# Side-chain chemistry at the interface of a minibinder and a MarR regulator

A protein surface that mixes hydrocarbon with charge poses a chemical problem: a partner must fit its nonpolar side chains while compensating any polar groups that it takes out of water. The target here, a bacterial transcriptional regulator of the MarR family, presents such a surface. Leucine, valine and proline lie beside serine, glutamate and several arginines, spread over helices, strands and loops. The binder is a helical miniprotein of 93 residues.

Target sequence: MMERRTGPEDPQAPGRLCLGVPSSSSRSVSMDSSSEPAVDQSRLQRFLGYRLTRAEIHIHKLFARRVAELDLKPSEFSILVLIHSNPGIYLRQLGEALDISPSNLVPVVERLVQRGLIGRQPDPRDRRLQQLHMTAEGSALQARAEGVVVQLEDELEQLLTSTEQRHLFAALDKLMAIQESQPG

Starting binder sequence: SEDEERERLFTAHIYDLTAFIETEEDVLKIAAEFPEHMQEEIAEYLRAAIEVVDSSDPSESEEELLRRIYREFKRRDPNFRAFAKEFLEFVAQ

Structure prediction before any mutation:
């Protein structure tokens, strides 16, 4: 579910706003029971975009761990969902829908074909145009993966009151509707 | 051999990328997805693959087509083996 909301088309994507967030490349910081202090992020935490990015990162990690139990990555799950919902979808359509570049999409689709989860056949009018479909094994795995995702969503909903959830969704809808002013 | 298997896998990947190409602009856009030092060669491999596909007999199987593309890559680029390995390492990340 959260994969469907991770297509940032906005130039203000959180990765660009995090320019001052260091990777700990010079030395690992132990986060166990040691007394080593955590990195102070308080000056960034007042920004809405930063908080949204940190929350999404955390939830995405939970999602990734749950689907990994089925030997699936989040991108693979999203691909299976779309092929299941759109039999005969073209490879190009799939990439556009998920905002995945050709160089990233091709290896993932090939891996799913090799696992026997999806099949592909060329369009008879242009052999470069490949249509995708689910196999029986793929449909069964995708159904199991959806069950895991639903369980995760139930757990997340227990963290929020109904009022908090409604207000969060309304706020997110407002943020997603922001339009860039177009001078010229 | 393992080298030949990688070369065939690289060939198959380039062929699959041609599914996203209608114009020369698309060739350049796809090549730009790779590290700068690989872009010129990726574009050349894409163009070579398209030439083979566009000249193919409709009765030619995909396996036969891939073998022709493979031979064309090997003929055109004396560094084919090394490039195929580097490409596959990049896409595996």
């Amino acid at each position: 579910m959260m994969e469907r909301r991770t297509g940032p088309e906005d130039p203000q994507a959180p990765g660009r706003l995090c320019l001052g967030v260091p990777s700990s490349s010079s030395r690992s910081v132990s986060m166990d029971s040691s007394s080593e202090p955590a990195v102070d992020q308080s000056r960034l935490q007042r920004f809405l975009g930063y908080r949204l990015t940190r929350a999404e990162i955390h939830i995405h990690k939970l999602f990734a761990r749950r689907v990994a139990e089925l030997d699936l990555k989040p991108s693979e799950f999203s691909i299976l969902v779309l092929i299941h919902s759109n039999p005969g979808i073209y490879l190009r359509q799939l990439g556009e829908a998920l905002d995945i570049s050709p160089s990233n999409l091709v290896p993932v689709v090939e891996r799913l074909v090799q696992r026997g989860l999806i099949g592909r056949q060329p369009d008879p009018r242009d052999r470069r145009l490949q249509q995708l479909h689910m196999t029986a094994e793929g449909s069964a795995l995708q159904a199991r993966a959806e069950g895991v995702v639903v369980q995760l969503e139930d757990e997340l909903e227990q963290l929020l009151t109904s009022t908090e959830q409604r207000h969060l969704f309304a706020a997110l809808d407002k943020l997603m509707a922001i339009q860039e002013s177009q001078p010229g | 051999s393992e080298d030949e298997e990688r070369e065939r896998l690289f060939t198959a990947h380039i062929y699959d990328l041609t599914a996203f190409i209608e114009t020369e602009e698309d060739v350049l856009k796809i090549a730009a997805e790779f590290p700068e030092h690989m872009q010129e060669e990726i574009a050349e491999y894409l163009r070579a693959a398209i030439e083979v596909v566009d000249s193919s007999d409709p009765s030619e199987s995909e396996e036969e087509l891939l073998r022709r593309i493979y031979r064309e890559f090997k003929r055109r680029d004396p560094n084919f083996r090394a490039f195929a390995k580097e490409f596959l390492e990049f896409v595996a990340q």

All structures and effects on binding described here are computed, with none measured. Each design makes one change to the parent, meaning the best design so far, and is compared with it. Changes are always in the binder.

## The arginine loop and the surface around target P102

Consider S to E at position 56. Relative to the parent, the predicted affinity is essentially neither raised nor lowered. Binder S56 lies in a loop and only grazes target R127. The longer glutamate packs against that arginine and forms a salt bridge, while binder V53 loses its packing on the same residue. The gain and loss may cancel, or the ion pair may be too exposed to water to be worth much. The starting design remains the parent.

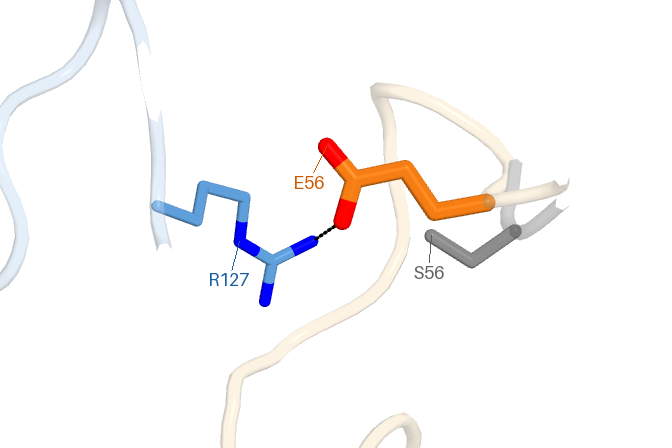
S to E at position 56 beside target R127, with the old side chain in gray, the new one in orange and the target in blue. The close-ups each come from a single predicted structure, whose polar contacts are dashed; some don't hold up in repeat predictions, and the text doesn't count them.

A change of F to Q at position 20 seems, in the model, to hurt binding severely. Binder F20, on helix 1, rests against target L91, R92 and P102 and makes a backbone hydrogen bond to R92. With glutamine, the binder cannot be placed reliably, so its new contacts are unknown. A polar amide is probably a poor substitute for a broad ring against so much hydrocarbon, and F20 stays.

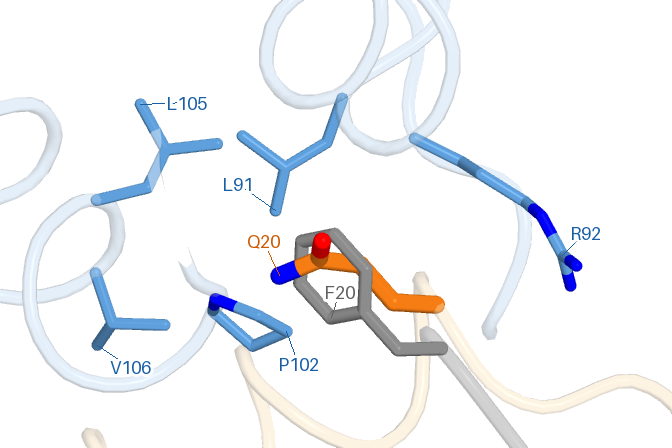
F to Q at position 20, with target L91, R92, P102, L105 and V106.

On this prediction, L to S at position 17 would make binding much weaker. Binder L17 sits about a turn from F20 and covers target P102 and V106. The serine design yields no trustworthy model of the complex, but a small hydroxyl side chain would presumably leave this nonpolar patch unfilled. The parent keeps leucine.

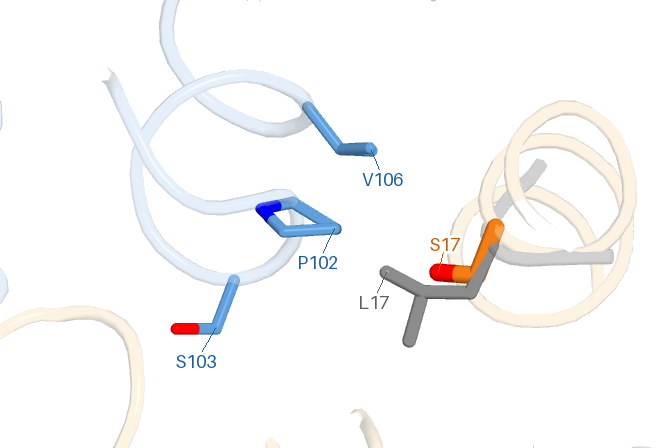
L to S at position 17, with target P102, S103 and V106.

With I to Y at position 30, the design is predicted to be a far poorer binder than the parent. Binder I30, on helix 2, makes only glancing contact with target P102, and the tyrosine design has no well-defined binding arrangement. The rigid, bulky ring may crowd either the interface or the binder's own helices. The change is dropped.

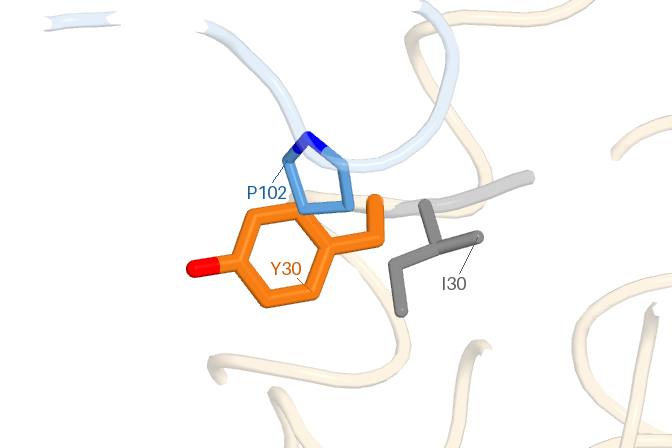
I to Y at position 30, beside target P102.

Consider next D to L at position 57. The computed affinity stays about level with the parent's. The aspartate, in a binder loop, scarcely meets target R127. With leucine there, a backbone hydrogen bond to R127 appears, but binder V53 no longer packs against that arginine. A leucine side chain cannot form hydrogen bonds, so this looks like a small shift of the loop that trades one contact for another. D57 is retained.

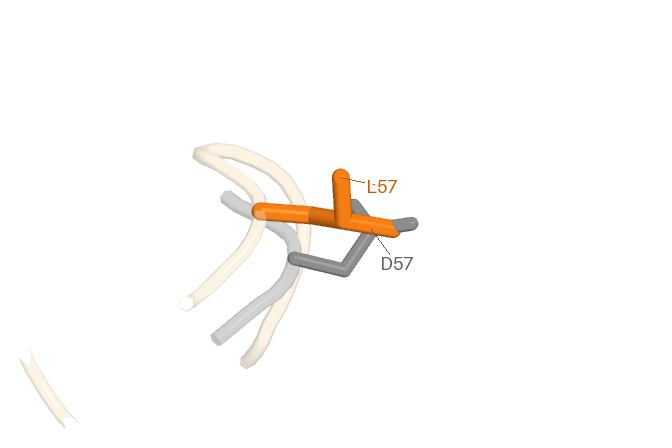
D to L at position 57, with no target residue near enough to be drawn.

In the model, F to L at position 20 appears to hurt binding. Leucine is hydrophobic, like the ring that lies against target L91, R92 and P102, but this design gives no dependable picture of its contacts. The penalty is smaller than with glutamine, which suggests that nonpolar character supplies part of what the site needs and the size or flatness of the ring supplies more. The parent stands.

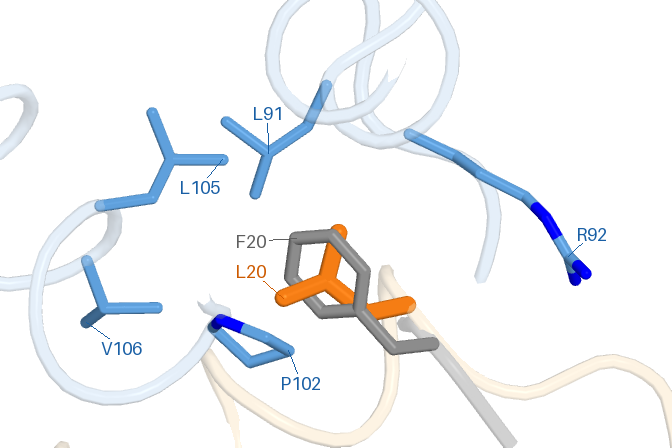
F to L at position 20, with target L91, R92, P102, L105 and V106.

## The contacts around target S103

By this prediction, F to A at position 34 would weaken binding. Binder F34, in the loop after helix 2, lies against target S103. Alanine leaves only a methyl group, and the placement of the binder becomes uncertain. The ring plausibly shelters the serine or supports the end of the helix, and it is kept.

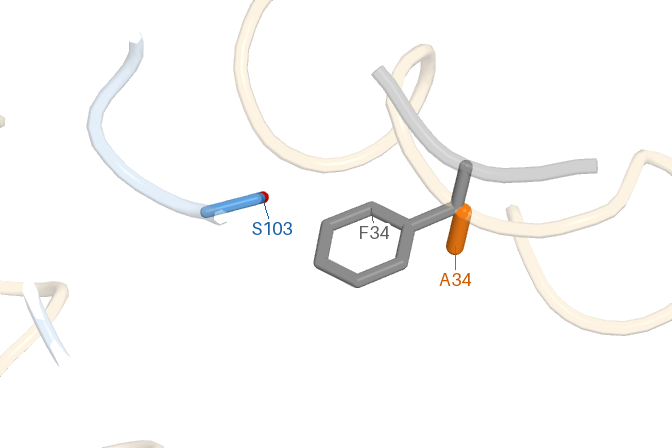
F to A at position 34, beside target S103.

E to V at position 33 gives a design expected to bind far more poorly than the parent. Binder E33, on helix 2, packs against target S103 and hydrogen bonds to both its backbone and its side chain. No reliable complex emerges for the valine design. Its short hydrocarbon branch cannot accept hydrogen bonds, a likely reason for the loss, and the change is set aside.

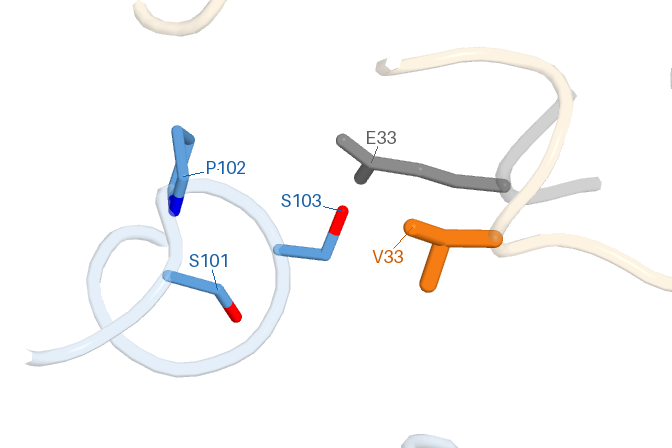
E to V at position 33, with target S101, P102 and S103.

Now consider E to R at position 33. Relative to the parent, the predicted affinity is greatly lowered. The model again fails to settle on a bound arrangement. Arginine is long and polar, but it donates hydrogen bonds where glutamate accepts them. Taken with the valine result, this suggests that target S103 needs an acceptor at the proper reach. E33 remains in the binder.

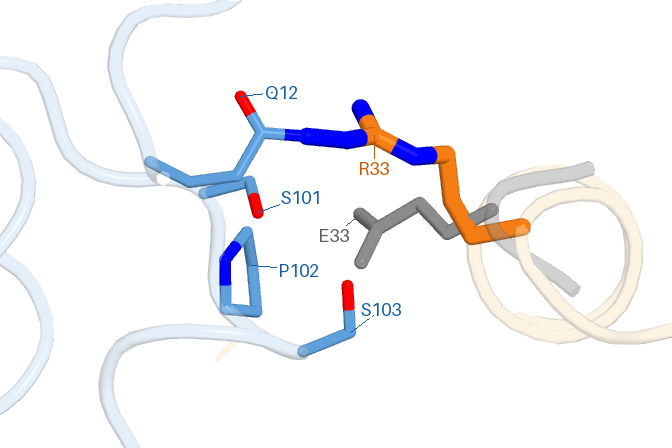
E to R at position 33, with target Q12, S101, P102 and S103.

## The margins of the interface

A change of A to T at position 12 seems, in the model, to help binding. Binder A12, on helix 1, has no consistent contact with the target, whereas threonine just reaches target E110 and R120. Elsewhere, binder S61 gains a backbone hydrogen bond to target R127 and binder E62 packs against target P122, while binder V53 loses its packing on R127. Because the threonine's own contacts are so light, the benefit may come from a small adjustment in how the binder sits. This design becomes the parent.

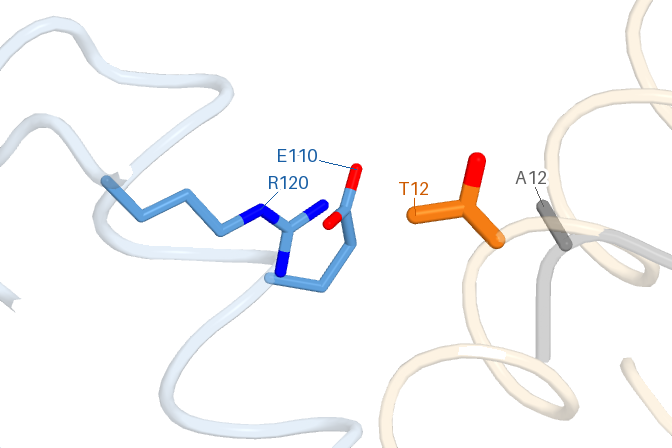
A to T at position 12, with target E110 and R120.

On this prediction, F to Y at position 87 would make binding stronger. The position lies on binder helix 5, and neither ring makes steady contact with the target. The gain in packing is elsewhere, between binder I50 and target R128. The added hydroxyl might influence how the binder's helices sit together, but the contacts do not establish a cause. Y87 is carried forward with T12.

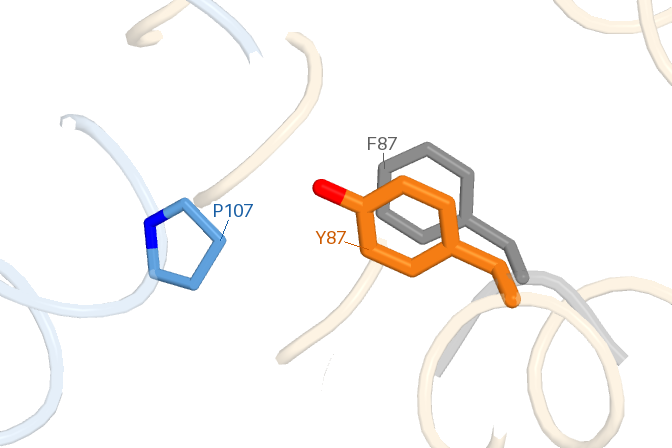
F to Y at position 87, with target P107.

## Binder helix 1 and its neighbors

With F to V at position 20, the design is predicted to bind more poorly than the parent. Valine still packs against target L91, R92 and P102 and preserves the backbone hydrogen bond to R92. Farther away, however, binder Y15 loses its hydrogen bond to the backbone of target R127, and binder I50 and E62 lose their packing on target R128 and P122, respectively. A smaller side chain may reach the same partners only by shifting the binder at the expense of other contacts. Phenylalanine stays.

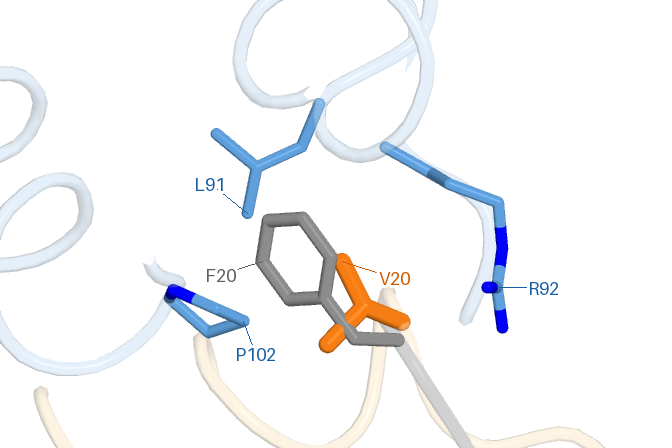
F to V at position 20, with target L91, R92 and P102 and the old binder superimposed on the new pose.

Consider I to V at position 30. The modelled affinity is about the same as the parent's. Both side chains merely brush target P102, so the methyl group removed appears to contribute little. The position accepts this trimming although it did not accept tyrosine. With no advantage to valine, I30 is kept.

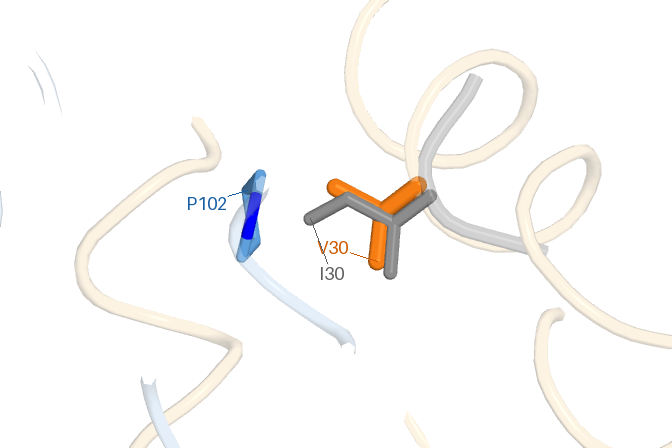
I to V at position 30, beside target P102.

In the calculation, F to E at position 20 appears to hurt binding greatly. Glutamate forms a salt bridge with target R92, retains the backbone hydrogen bond and packs against R92 and P102, but it gives up target L91. Binder T18 gains a backbone hydrogen bond to target R128, while binder Y15 and I50 lose their packing on target Q130 and R128, respectively. The ion pair probably cannot repay the cost of removing the ring and placing a carboxylate against a nonpolar patch. The change is discarded.

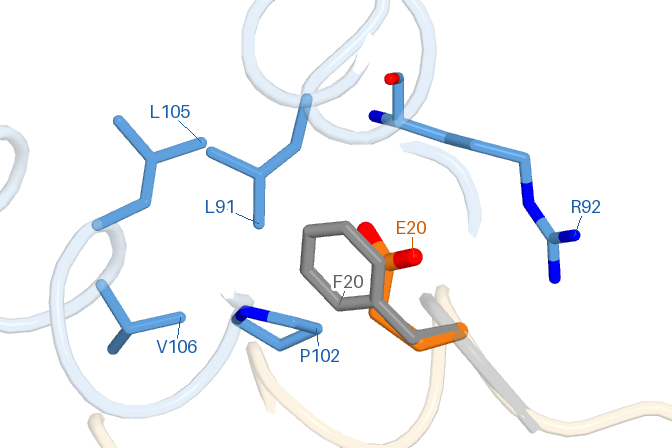
F to E at position 20, with target L91, R92, P102, L105 and V106.

By this prediction, L to E at position 9 would make little difference to binding. Binder L9, on helix 1, lies against target E110, whereas glutamate loses that contact and lightly touches target Q114. Tolerance of such different chemistry suggests a peripheral position, where a charge can remain in water. The parent keeps L9.

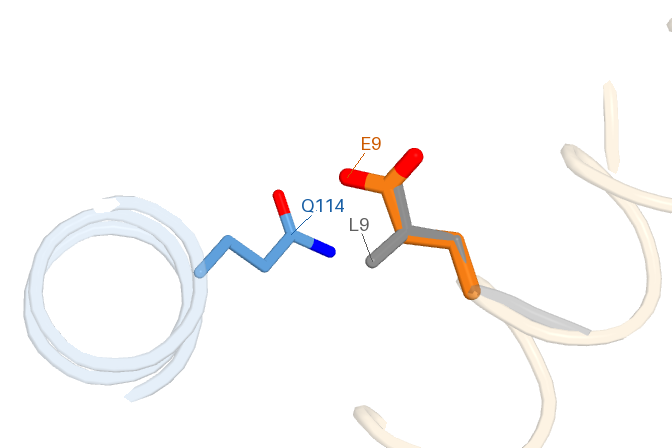
L to E at position 9, with target Q114 and the old binder superimposed on the new pose.

D to M at position 16 gives a design expected to bind better than the parent. Binder D16, on helix 1, packs against target V106 and forms a salt bridge with target R120, but it also lies near the negative charge of target E110. Methionine gives up the bridge, removes the repulsion and packs against target L91, V106, V109, E110 and R120. Binder E22 also gains a salt bridge with target R92. The site seems to be a largely nonpolar hollow with a charged rim, suited to a flexible, neutral chain, although the effects of packing and charge cannot be separated here. This design becomes the parent.

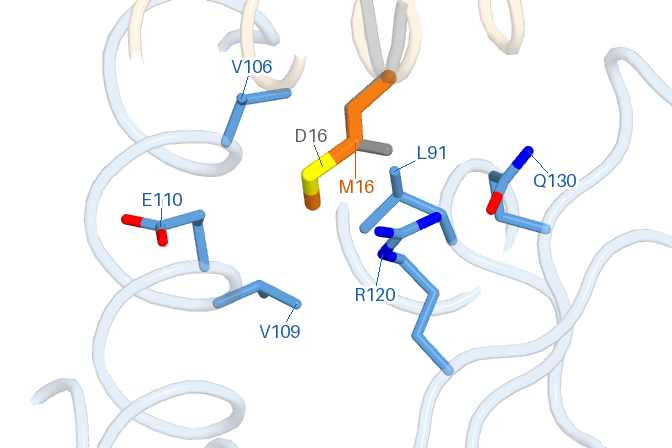
D to M at position 16, with target L91, V106, V109, E110, R120 and Q130.

Consider E to L at position 22. Relative to the parent, the predicted affinity is roughly unchanged. Binder E22, in the loop after helix 1, pairs with target R92, while leucine hardly reaches it. The salt bridge thus appears dispensable, which also argues against it as the main source of the gain with M16. The parent retains E22.

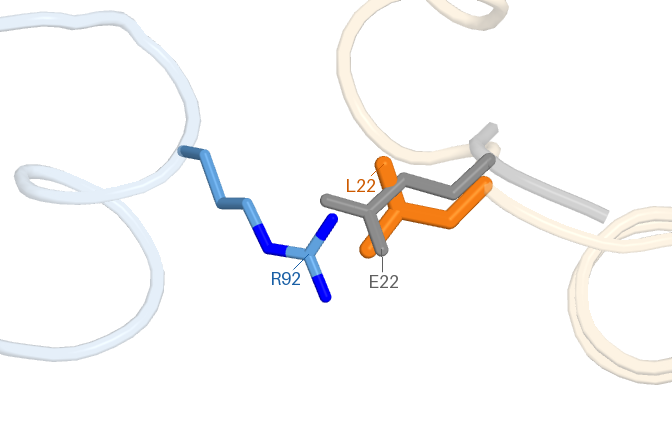
E to L at position 22, beside target R92.

A change of I to M at position 30 seems neutral for binding in the model. Methionine packs against target P102, which isoleucine only skims. The added contact may be offset by the cost of ordering a more flexible side chain. I30 stays.

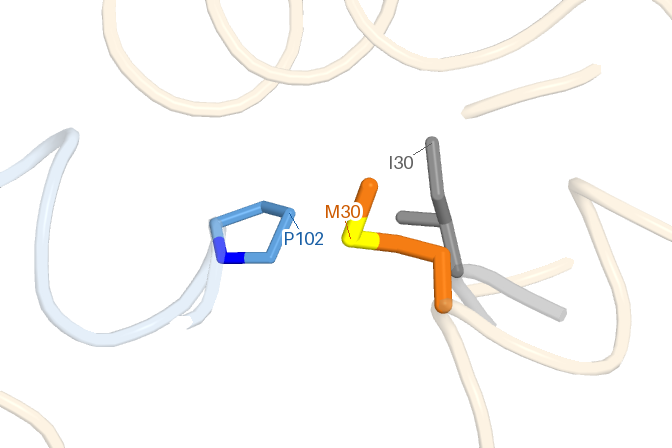
I to M at position 30, beside target P102.

## The interface as a whole

The best design combines A to T at position 12, D to M at position 16 and F to Y at position 87. It is predicted to bind far better than the starting design, and its interface is modelled with confidence.

Final binder sequence: SEDEERERLFTTHIYMLTAFIETEEDVLKIAAEFPEHMQEEIAEYLRAAIEVVDSSDPSESEEELLRRIYREFKRRDPNFRAFAKEYLEFVAQ

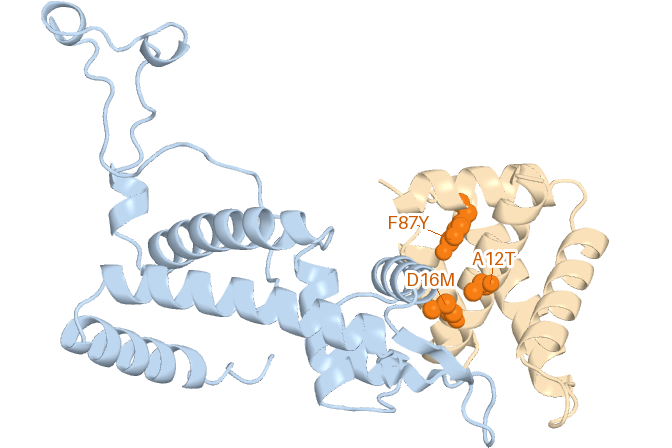
The final complex, with the target in pale blue, the binder in pale orange and the side chains that differ from the start as orange spheres.

The predictions favor a hydrophobic face on binder helix 1, laid over target L91, P102, V106 and V109. They prefer methionine to aspartate at position 16, leucine to serine at 17, and phenylalanine to every alternative tried at 20. Around target S103, they favor a hydrogen bond acceptor, glutamate, at binder position 33 and a large ring at 34. Binder T12 and Y87 are also preferred, apparently for indirect reasons, while position 30 accepts isoleucine, valine or methionine.

On the same evidence, a binder should avoid smaller or polar side chains at positions 17 and 20, loss of the acceptor at 33 or the ring at 34, and a bulky aromatic at 30. Salt bridges from binder loop positions 22 and 56 make little predicted difference. For all the arginines on this target, the predictions favor covering its nonpolar patch and satisfying the hydrogen bonds of its S103 over adding opposite charges.